# Fitting an antibody to an acidic face of DCN1

This site on DCN1 (Defective in cullin neddylation protein 1) from Yarrowia lipolytica mixes acidic side chains, hydrophobic patches and exposed loop backbone. A binder must cover the greasy parts while compensating polar groups for the water they lose. Ours is an antibody Fv. All structures and outcomes here are computed, not measured.

Target: MVRSDWRAQEIRRVMTFTGSKEKTARDALEKFDWNVEVAIDHILNTPQVDLSGASKVFDKYRNADSDEIDLDGTIQYITDLGLSLEEPTVLAVAMTAGSPSVGTFTRKPFVEGWAAIGGDTLPAQQKLCRSFAESMTSLNADFQKIYKFTYGFLLQEGQRVLPQETAVDYWRLLLTGKYEHLDKWLSFVTEKYKRNISRDAWNMLYEFMLFQAKDPSLESYDEDGAWPSVIDEYVEFLKE

Starting binder: VH: QVQLQQSGPRLVRPSQTLSLTCAISGDSVSTLIAAWSWIRQSPSRGLEWLGNTYYRSKWYNKYAVSVESRITVNPDTSRNQFTLQLNSVTPEDTALYYCARLKLITMKGIYFDYWGQGTLVTVSS VL: QSALTQPASVSGSPGQSITISCTGTSSDVGRYNYVHWYQQHPDKAPKVLLDEVSNRPSGVSSRFSGSKSGNTASLTISGLQAEDQADYHCQSMDSSSTYVFGGGTKLTVL

This is the structural model for those sequences.
């Protein structure tokens, strides 16, 4: 009895402040333990997302038989975004649109991903791509997300490790101009390590690059720390 | 290092089917980073792309308009190879046939980076 | 369907520069930067020489350069050497997402 009066009143309070429907207000309150302030903040910071615009863009490039953007459609789409297939910004697009693998987009992740950031038209997506390119000029948190996304994006179903040739190509794509010692890392991988690349090795290189940027002489590098053995081997290679 | 090894007959009679096989080593026919193509070369037409096969959750094909009614390109994942079948051949199909990998993913363009050794196929009676 | 137009032959003396043209349409060479050049020596498969108009893959001499203007791409070979004697093919993608080649150019080094 007490709870029913309270909850109905809280739902109306949320609806009044946000303009949301009852279901939206109730779902937010239930999600946040009936904290009215947090539920209101969540609703106001969650866009009321119209998916129709991004869906129209998807329709322009989809294969009619599969309802997917296949290889041919991907090439046309990236070209129309004003991007070269040889620039790292394409990976930001793949991440944003939830591409499952190279040369493919599926409807739901594409539409939801673009709509969430205002990519409602091809021109809007083109403008967002310019912003992506700016954010990818340095080793920052947004770039790290794209870097980590790339491993899974390149990994084939059933594979647990990324072929070394593919990893080397994408390290060059992603890290040229961003990691001073990139050539040393690639030489180490191809001349000494000579193995395919695990997700842990891929991800931990980024952490090492951040560490090395703060400690260029590696004075505080600890071989007993949480570094994987590939990074220990790389540090030894650097001292030669 | 990817290698493509071709096999198949060098003489085919008019109206029959031309069949060639390309065996892949150092890569998988189902790789997400490439498409597998057939290209032929003749003195009169030069290099001519015929078609491809590639895998994206299922198998796809794309064929050149000039041959699309007669061509089939099939993968064979168990043998890590792909085949060309060209039906109803005529003497105009006489050419040096290559299989090739179309590189899709390196962000360094869409070009054929590995080629088979070539098979000269003559169509005559 | 649409072939790209190349001269059938070009010749030059050692040390000279030569240029090979590849002319397409606004639907292929004029639309895309996916214009590639292949070098083919006798009895060998083609080998990529330039990709995306002007990029040199690893191991390709800086004597090879490329450019594009409008519907025409160009391959320039400077400091011509005897080893450059070969057939040269351009390739583009057309608007129907198929791959088209030029007719090929035989380069003779005199």
């Amino acid at each position: 009895m007490v709870r029913s009066d309270w909850r109905a009143q809280e739902i109306r309070r949320v609806m009044t402040f946000t303009g949301s429907k009852e279901k939206t207000a109730r779902d937010a309150l239930e999600k946040f333990d009936w904290n009215v302030e947090v539920a209101i903040d969540h609703i106001l910071n969650t866009p009321q997302v119209d998916l129709s615009g991004a869906s129209k863009v998807f329709d322009k490039y989809r294969n009619a038989d599969s309802d997917e953007i296949d290889l041919d459609g991907t090439i046309q789409y990236i070209t129309d975004l004003g991007l070269s297939l040889e620039e790292p910004t394409v990976l930001a697009v793949a991440m944003t649109a939830g591409s499952p693998s190279v040369g493919t987009f599926t409807r739901k992740p594409f539409v939801e991903g673009w709509a969430a950031i205002g990519g409602d038209t091809l021109p809007a997506q083109q403008k967002l791509c310019r912003s992506f390119a700016e954010s990818m000029t340095s080793l920052n948190a947004d770039f790290q997300k794209i870097y980590k996304f790339t491993y899974g994006f390149l990994l084939q179903e059933g594979q647990r490790v990324l072929p070394q040739e593919t990893a080397v190509d994408y390290w060059r794509l992603l890290l040229t101009g961003k990691y001073e010692h990139l050539d040393k890392w690639l030489s180490f991988v191809t001349e000494k390590y000579k193995r395919n690349i695990s997700r842990d090795a891929w991800n931990m290189l980024y952490e090492f690059m951040l560490f090395q940027a703060k400690d260029p002489s590696l004075e505080s590098y600890d071989e007993d720390g949480a570094w994987p053995s590939v990074i220990d081997e790389y540090v030894e290679f650097l001292k030669e | 290092q990817v290698q493509l090894q071709q096999s198949g007959p060098r003489l085919v009679r008019p109206s029959q089917t031309l069949s060639l096989t390309c065996a892949i080593s150092g890569d998988s026919v189902s790789t997400l980073i490439a498409a597998w193509s057939w290209i032929r070369q003749s003195p009169s037409r030069g290099l001519e792309w015929l078609g491809n096969t590639y895998y994206r959750s299922k198998w796809y094909n794309k064929y050149a308009v000039s041959v699309e009614s007669r061509i089939t390109v099939n993968p064979d994942t168990s043998r890590n190879q792909f085949t060309l079948q060209l039906n109803s051949v005529t003497p105009e199909d006489t050419a040096l046939y290559y299989c090739a990998r179309l590189k899709l993913i390196t962000m360094k363009g869409i070009y054929f980076d590995y080629w088979g050794q070539g098979t000269l196929v003559t169509v005559s009676s | 369907q649409s072939a790209l137009t190349q001269p059938a032959s070009v010749s030059g003396s050692p040390g000279q520069s030569i240029t090979i043209s590849c002319t397409g349409t606004s639907s292929d060479v004029g639309r895309y930067n996916y214009v590639h050049w292949y070098q083919q020596h006798p009895d060998k498969a083609p080998k990529v020489l330039l990709d995306e108009v002007s990029n040199r893959p690893s191991g390709v001499s800086s004597r090879f350069s490329g450019s594009k203007s409008g519907n025409t791409a160009s391959l320039t070979i400077s400091g011509l050497q005897a080893e450059d004697q070969a057939d040269y093919h351009c390739q583009s993608m057309d608007s129907s997402s198929t791959y088209v080649f030029g007719g090929g150019t035989k380069l003779t080094v005199l």

H: and L: mark the binder's heavy and light chains, and unprefixed residues belong to the target. Numbering is sequential along each chain. Each step alters the best design so far, called the reference.

## The heavy-chain loops

Problem 1. H:R56 packs against V102 and hydrogen-bonds to its backbone. What happens to binding with R to V at position H:56?

Solution. Binding probably deteriorates, so arginine stays. The valine cannot be placed reliably, but its side chain cannot form that hydrogen bond, which may explain the loss.

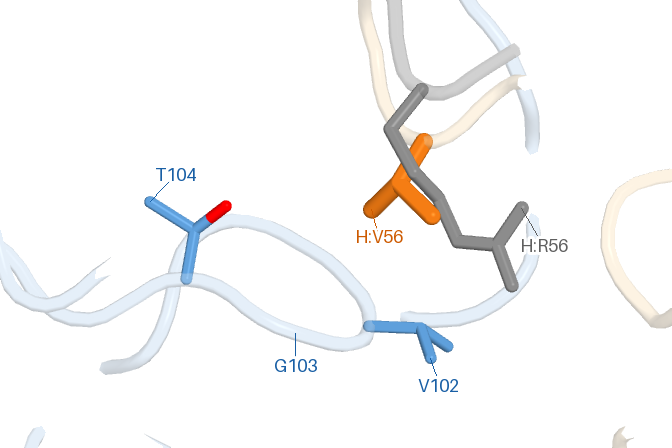
R to V at position H:56 near V102, G103 and T104, with the old binder overlaid on the new pose (old side chain gray, new orange, target blue). These views use one predicted model apiece and draw its polar contacts as dashes; the text counts only contacts that most of the models share.

Problem 2. H:L32 rests on Q156, and H:L104 on L71. Following L to N at position H:32 and L to G at position H:104, how does the binder compare?

Solution. It is predicted to bind better and becomes the reference. H:N32 contacts S101 and Q156 and hydrogen-bonds to the L155 backbone, while H:G104 only grazes V102. Nearby, H:Y55 gains a hydrogen bond to E157. An amide may suit exposed backbone, and glycine may let CDR-H3 resettle, but neither replacement can be credited alone.

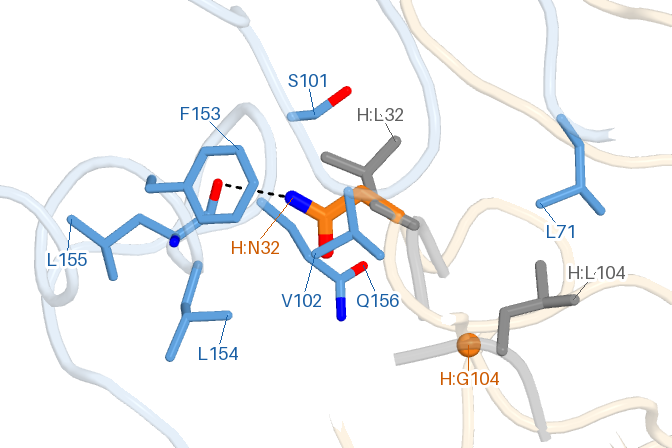
L to N at position H:32 and L to G at position H:104, with L71, S101, V102, L155 and Q156.

Problem 3. H:N52 has no stable target contact. Does N to K at position H:52 reduce the binder's hold?

Solution. No, the predicted hold is about the same, and the reference stands. Lysine forms a salt bridge with D72 while H:K62 loses its own, suggesting an even trade.

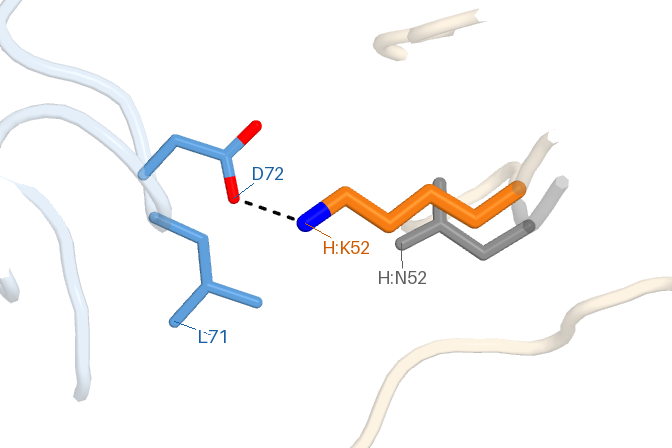
N to K at position H:52, with L71 and D72.

Problem 4. Would N to R at position H:52, replacing the same unengaged asparagine, leave binding unaffected?

Solution. Yes, modelled binding is essentially unaffected, so asparagine stays. Arginine also pairs with D72, but lost contacts with S101, V102 and L155 may offset that.

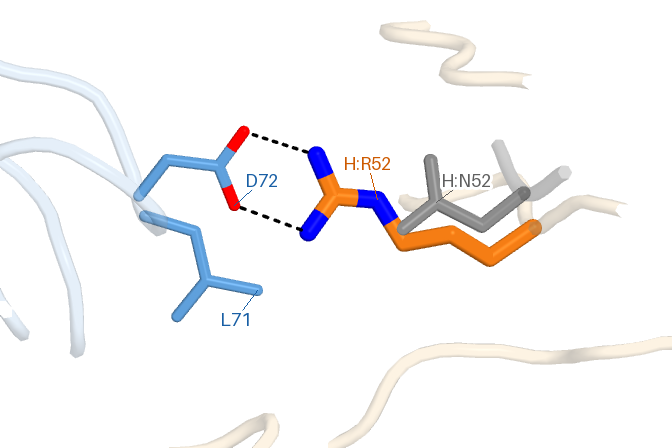
N to R at position H:52, with L71 and D72.

Problem 5. H:T31 brushes Q156. What happens to binding with T to L at position H:31?

Solution. Binding probably deteriorates slightly, and threonine stays. Leucine packs against Q156, but the salt bridges from H:K62 to D72 and H:K103 to D169 disappear, perhaps outweighing the gain.

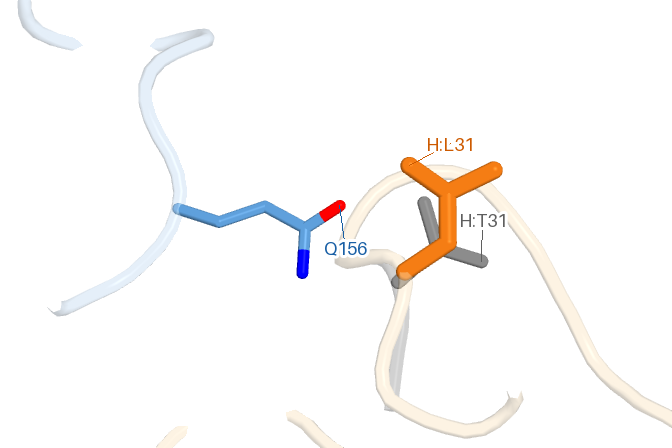
T to L at position H:31, with Q156.

Problem 6. H:N52 still lacks a steady partner. Following N to Y at position H:52, how does the binder compare?

Solution. It is predicted to bind worse and is set aside. Tyrosine meets L71 and hydrogen-bonds to D72, yet H:Y55 loses its bond to E157 and H:I105 leaves G103. The rigid ring may displace neighboring loops.

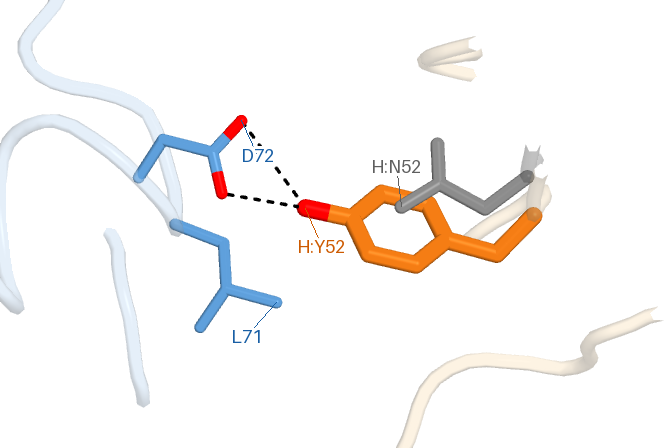
N to Y at position H:52, with L71 and D72.

## The light-chain side

Problem 7. L:M93 lies against I75 on a target helix. Does M to W at position L:93 reduce the hold?

Solution. No, the computed hold barely changes, and the reference stands. Tryptophan contacts I75 and D72, hydrogen-bonding to the latter. However, L:S97 loses its contacts with D72 and Q76, possibly the price of fitting so large a ring.

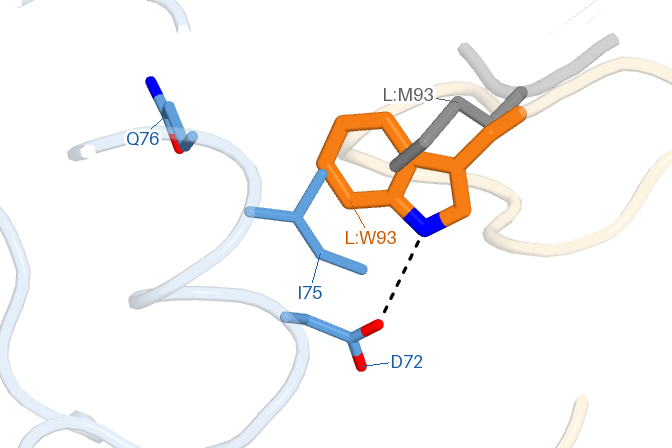
M to W at position L:93, with D72, I75 and Q76.

Problem 8. Is it true that M to F at position L:93, at the same I75 contact, would leave binding unaffected?

Solution. No, predicted binding rises, making this the reference. Phenylalanine spans D72, I75 and Q76, and L:Y32 also settles against Q76. The ring plausibly covers more helix than methionine does, with less crowding than tryptophan.

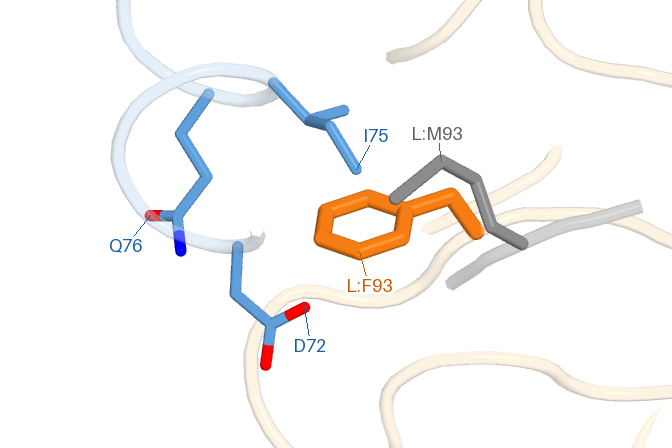
M to F at position L:93, with D72, I75 and Q76.

Problem 9. L:R31 forms a salt bridge with D80. What happens with R to K at position L:31?

Solution. Binding probably stays level, and arginine remains. Lysine preserves the bridge, suggesting that either positive group serves.

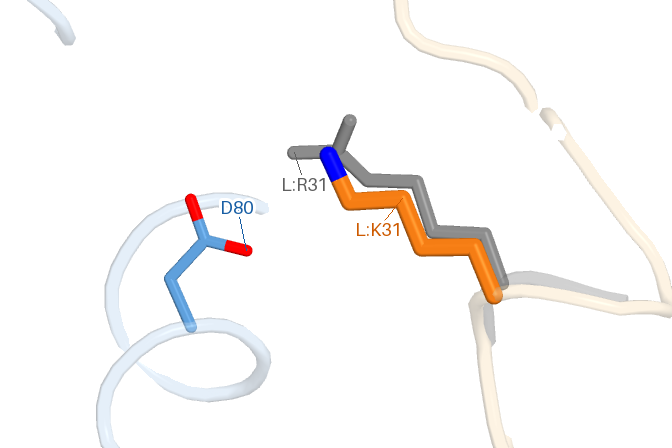
R to K at position L:31, with D80.

Problem 10. L:N55 makes only light contact with E86. Following N to K at position L:55, how does the binder compare?

Solution. It is expected to bind comparably, so the reference stands. Lysine forms a salt bridge with E86, but L:E52 stops packing there and H:N32 loses its bond to L155, perhaps cancelling the benefit.

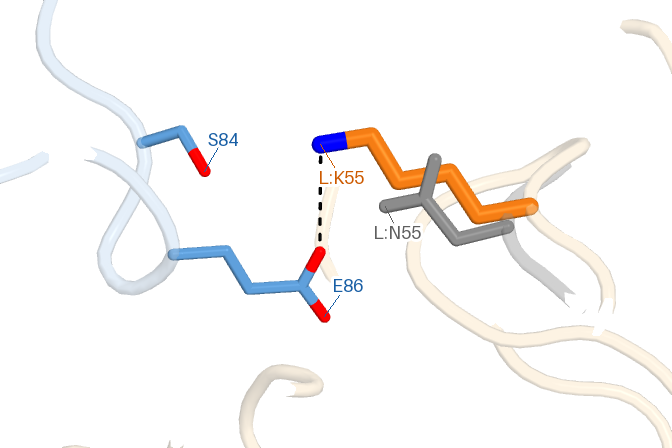
N to K at position L:55, with S84 and E86.

## Around CDR-H3 and CDR-H1

Problem 11. H:K108 scarcely reaches E86 and D169. Does K to G at position H:108 reduce the hold?

Solution. No, the predicted hold becomes firmer, and this replacement joins the reference. Glycine merely skims L71, but H:T106 gains packing against V90, and L:E52 against S84. Removing a long, poorly paired side chain may let CDR-H3 seat more closely.

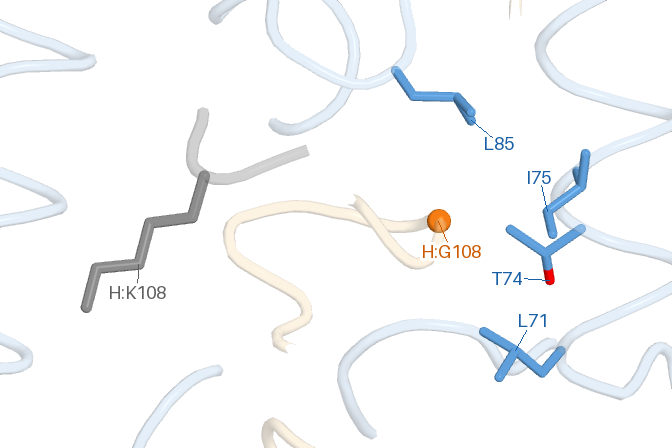
K to G at position H:108 near L71, T74, I75 and L85, with the old binder overlaid on the new pose.

Problem 12. H:G109 grazes L85. Would G to V at position H:109 leave binding unaffected?

Solution. Yes, predicted binding is essentially unchanged, and glycine stays. Valine packs against L71, but hydrogen bonds from H:Y54 and H:N32 to the L71 and L154 backbones vanish, a likely counterweight.

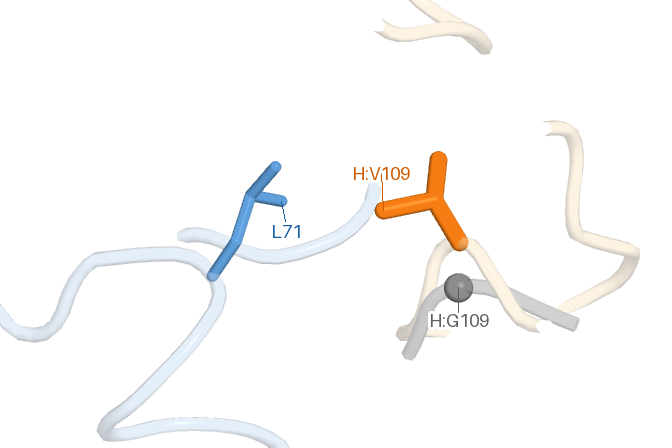
G to V at position H:109, with L71.

Problem 13. H:S30 hydrogen-bonds to Q156 through both backbone and side chain. What happens with S to Y at position H:30?

Solution. Binding probably stays level, so serine remains. Tyrosine keeps the backbone bond and swaps the other for packing against Q156, apparently an even exchange.

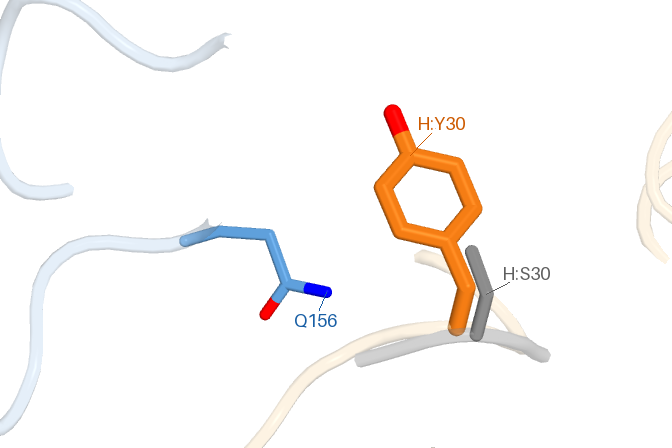
S to Y at position H:30, with Q156.

Problem 14. H:M107 nestles among T74, V90 and F105. Following M to Q at position H:107, how does the binder compare?

Solution. It is predicted to bind comparably, and methionine stays. Glutamine rests on L85 instead. New hydrogen bonds elsewhere, to Q156 and D72, may compensate, though the contacts do not fully explain why losing hydrophobic packing costs so little.

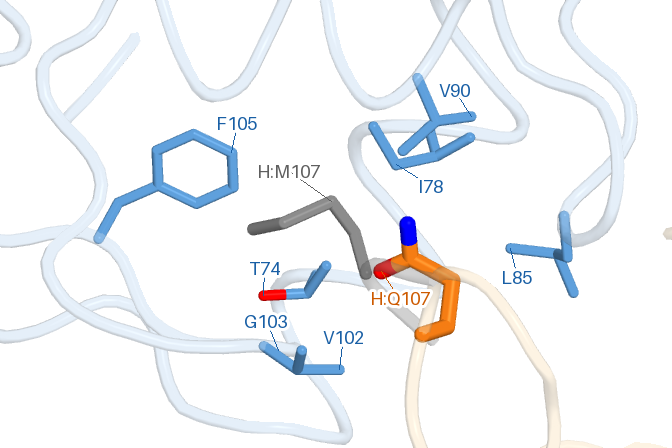
M to Q at position H:107, with T74, L85, V90 and F105.

## The whole interface

The best design comes from step 11 and is predicted to bind far better than the start. It carries H:N32, H:G104, H:G108 and L:F93.

Final binder: VH: QVQLQQSGPRLVRPSQTLSLTCAISGDSVSTNIAAWSWIRQSPSRGLEWLGNTYYRSKWYNKYAVSVESRITVNPDTSRNQFTLQLNSVTPEDTALYYCARLKGITMGGIYFDYWGQGTLVTVSS VL: QSALTQPASVSGSPGQSITISCTGTSSDVGRYNYVHWYQQHPDKAPKVLLDEVSNRPSGVSSRFSGSKSGNTASLTISGLQAEDQADYHCQSFDSSSTYVFGGGTKLTVL

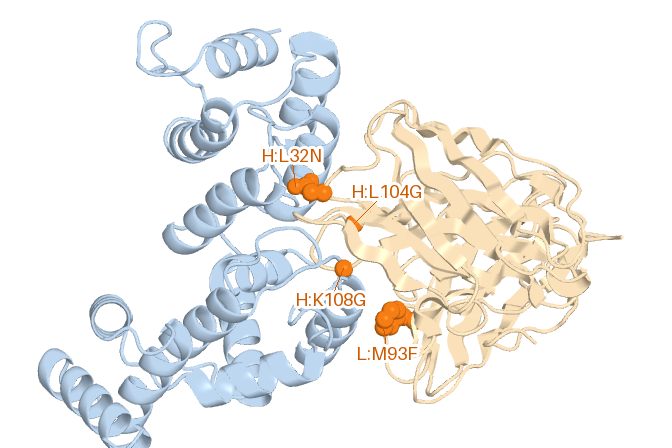
The final complex, with the target pale blue, the binder pale orange and side chains that differ from the start as orange spheres.

The predictions favor hydrogen-bond donors facing the target's loop backbone: H:R56 at V102, and H:N32 at L154 and L155, although that asparagine is tested only alongside H:G104. Against the helix bearing I75, they favor phenylalanine at L:93. In CDR-H3, H:I105, H:T106 and H:M107 together cover Y170, L173, V90 and F105, with glutamine tolerated at H:107 and glycine preferred to lysine at H:108. Positive side chains at H:62, H:103 and L:31 pair with D72, D169 and D80, respectively.

The predictions disfavor valine at H:56, tyrosine at H:52 and, mildly, leucine at H:31. Extra positive charge at H:52 or L:55 brings no clear computed gain despite the acidic surface, so weigh each new contact against those it displaces.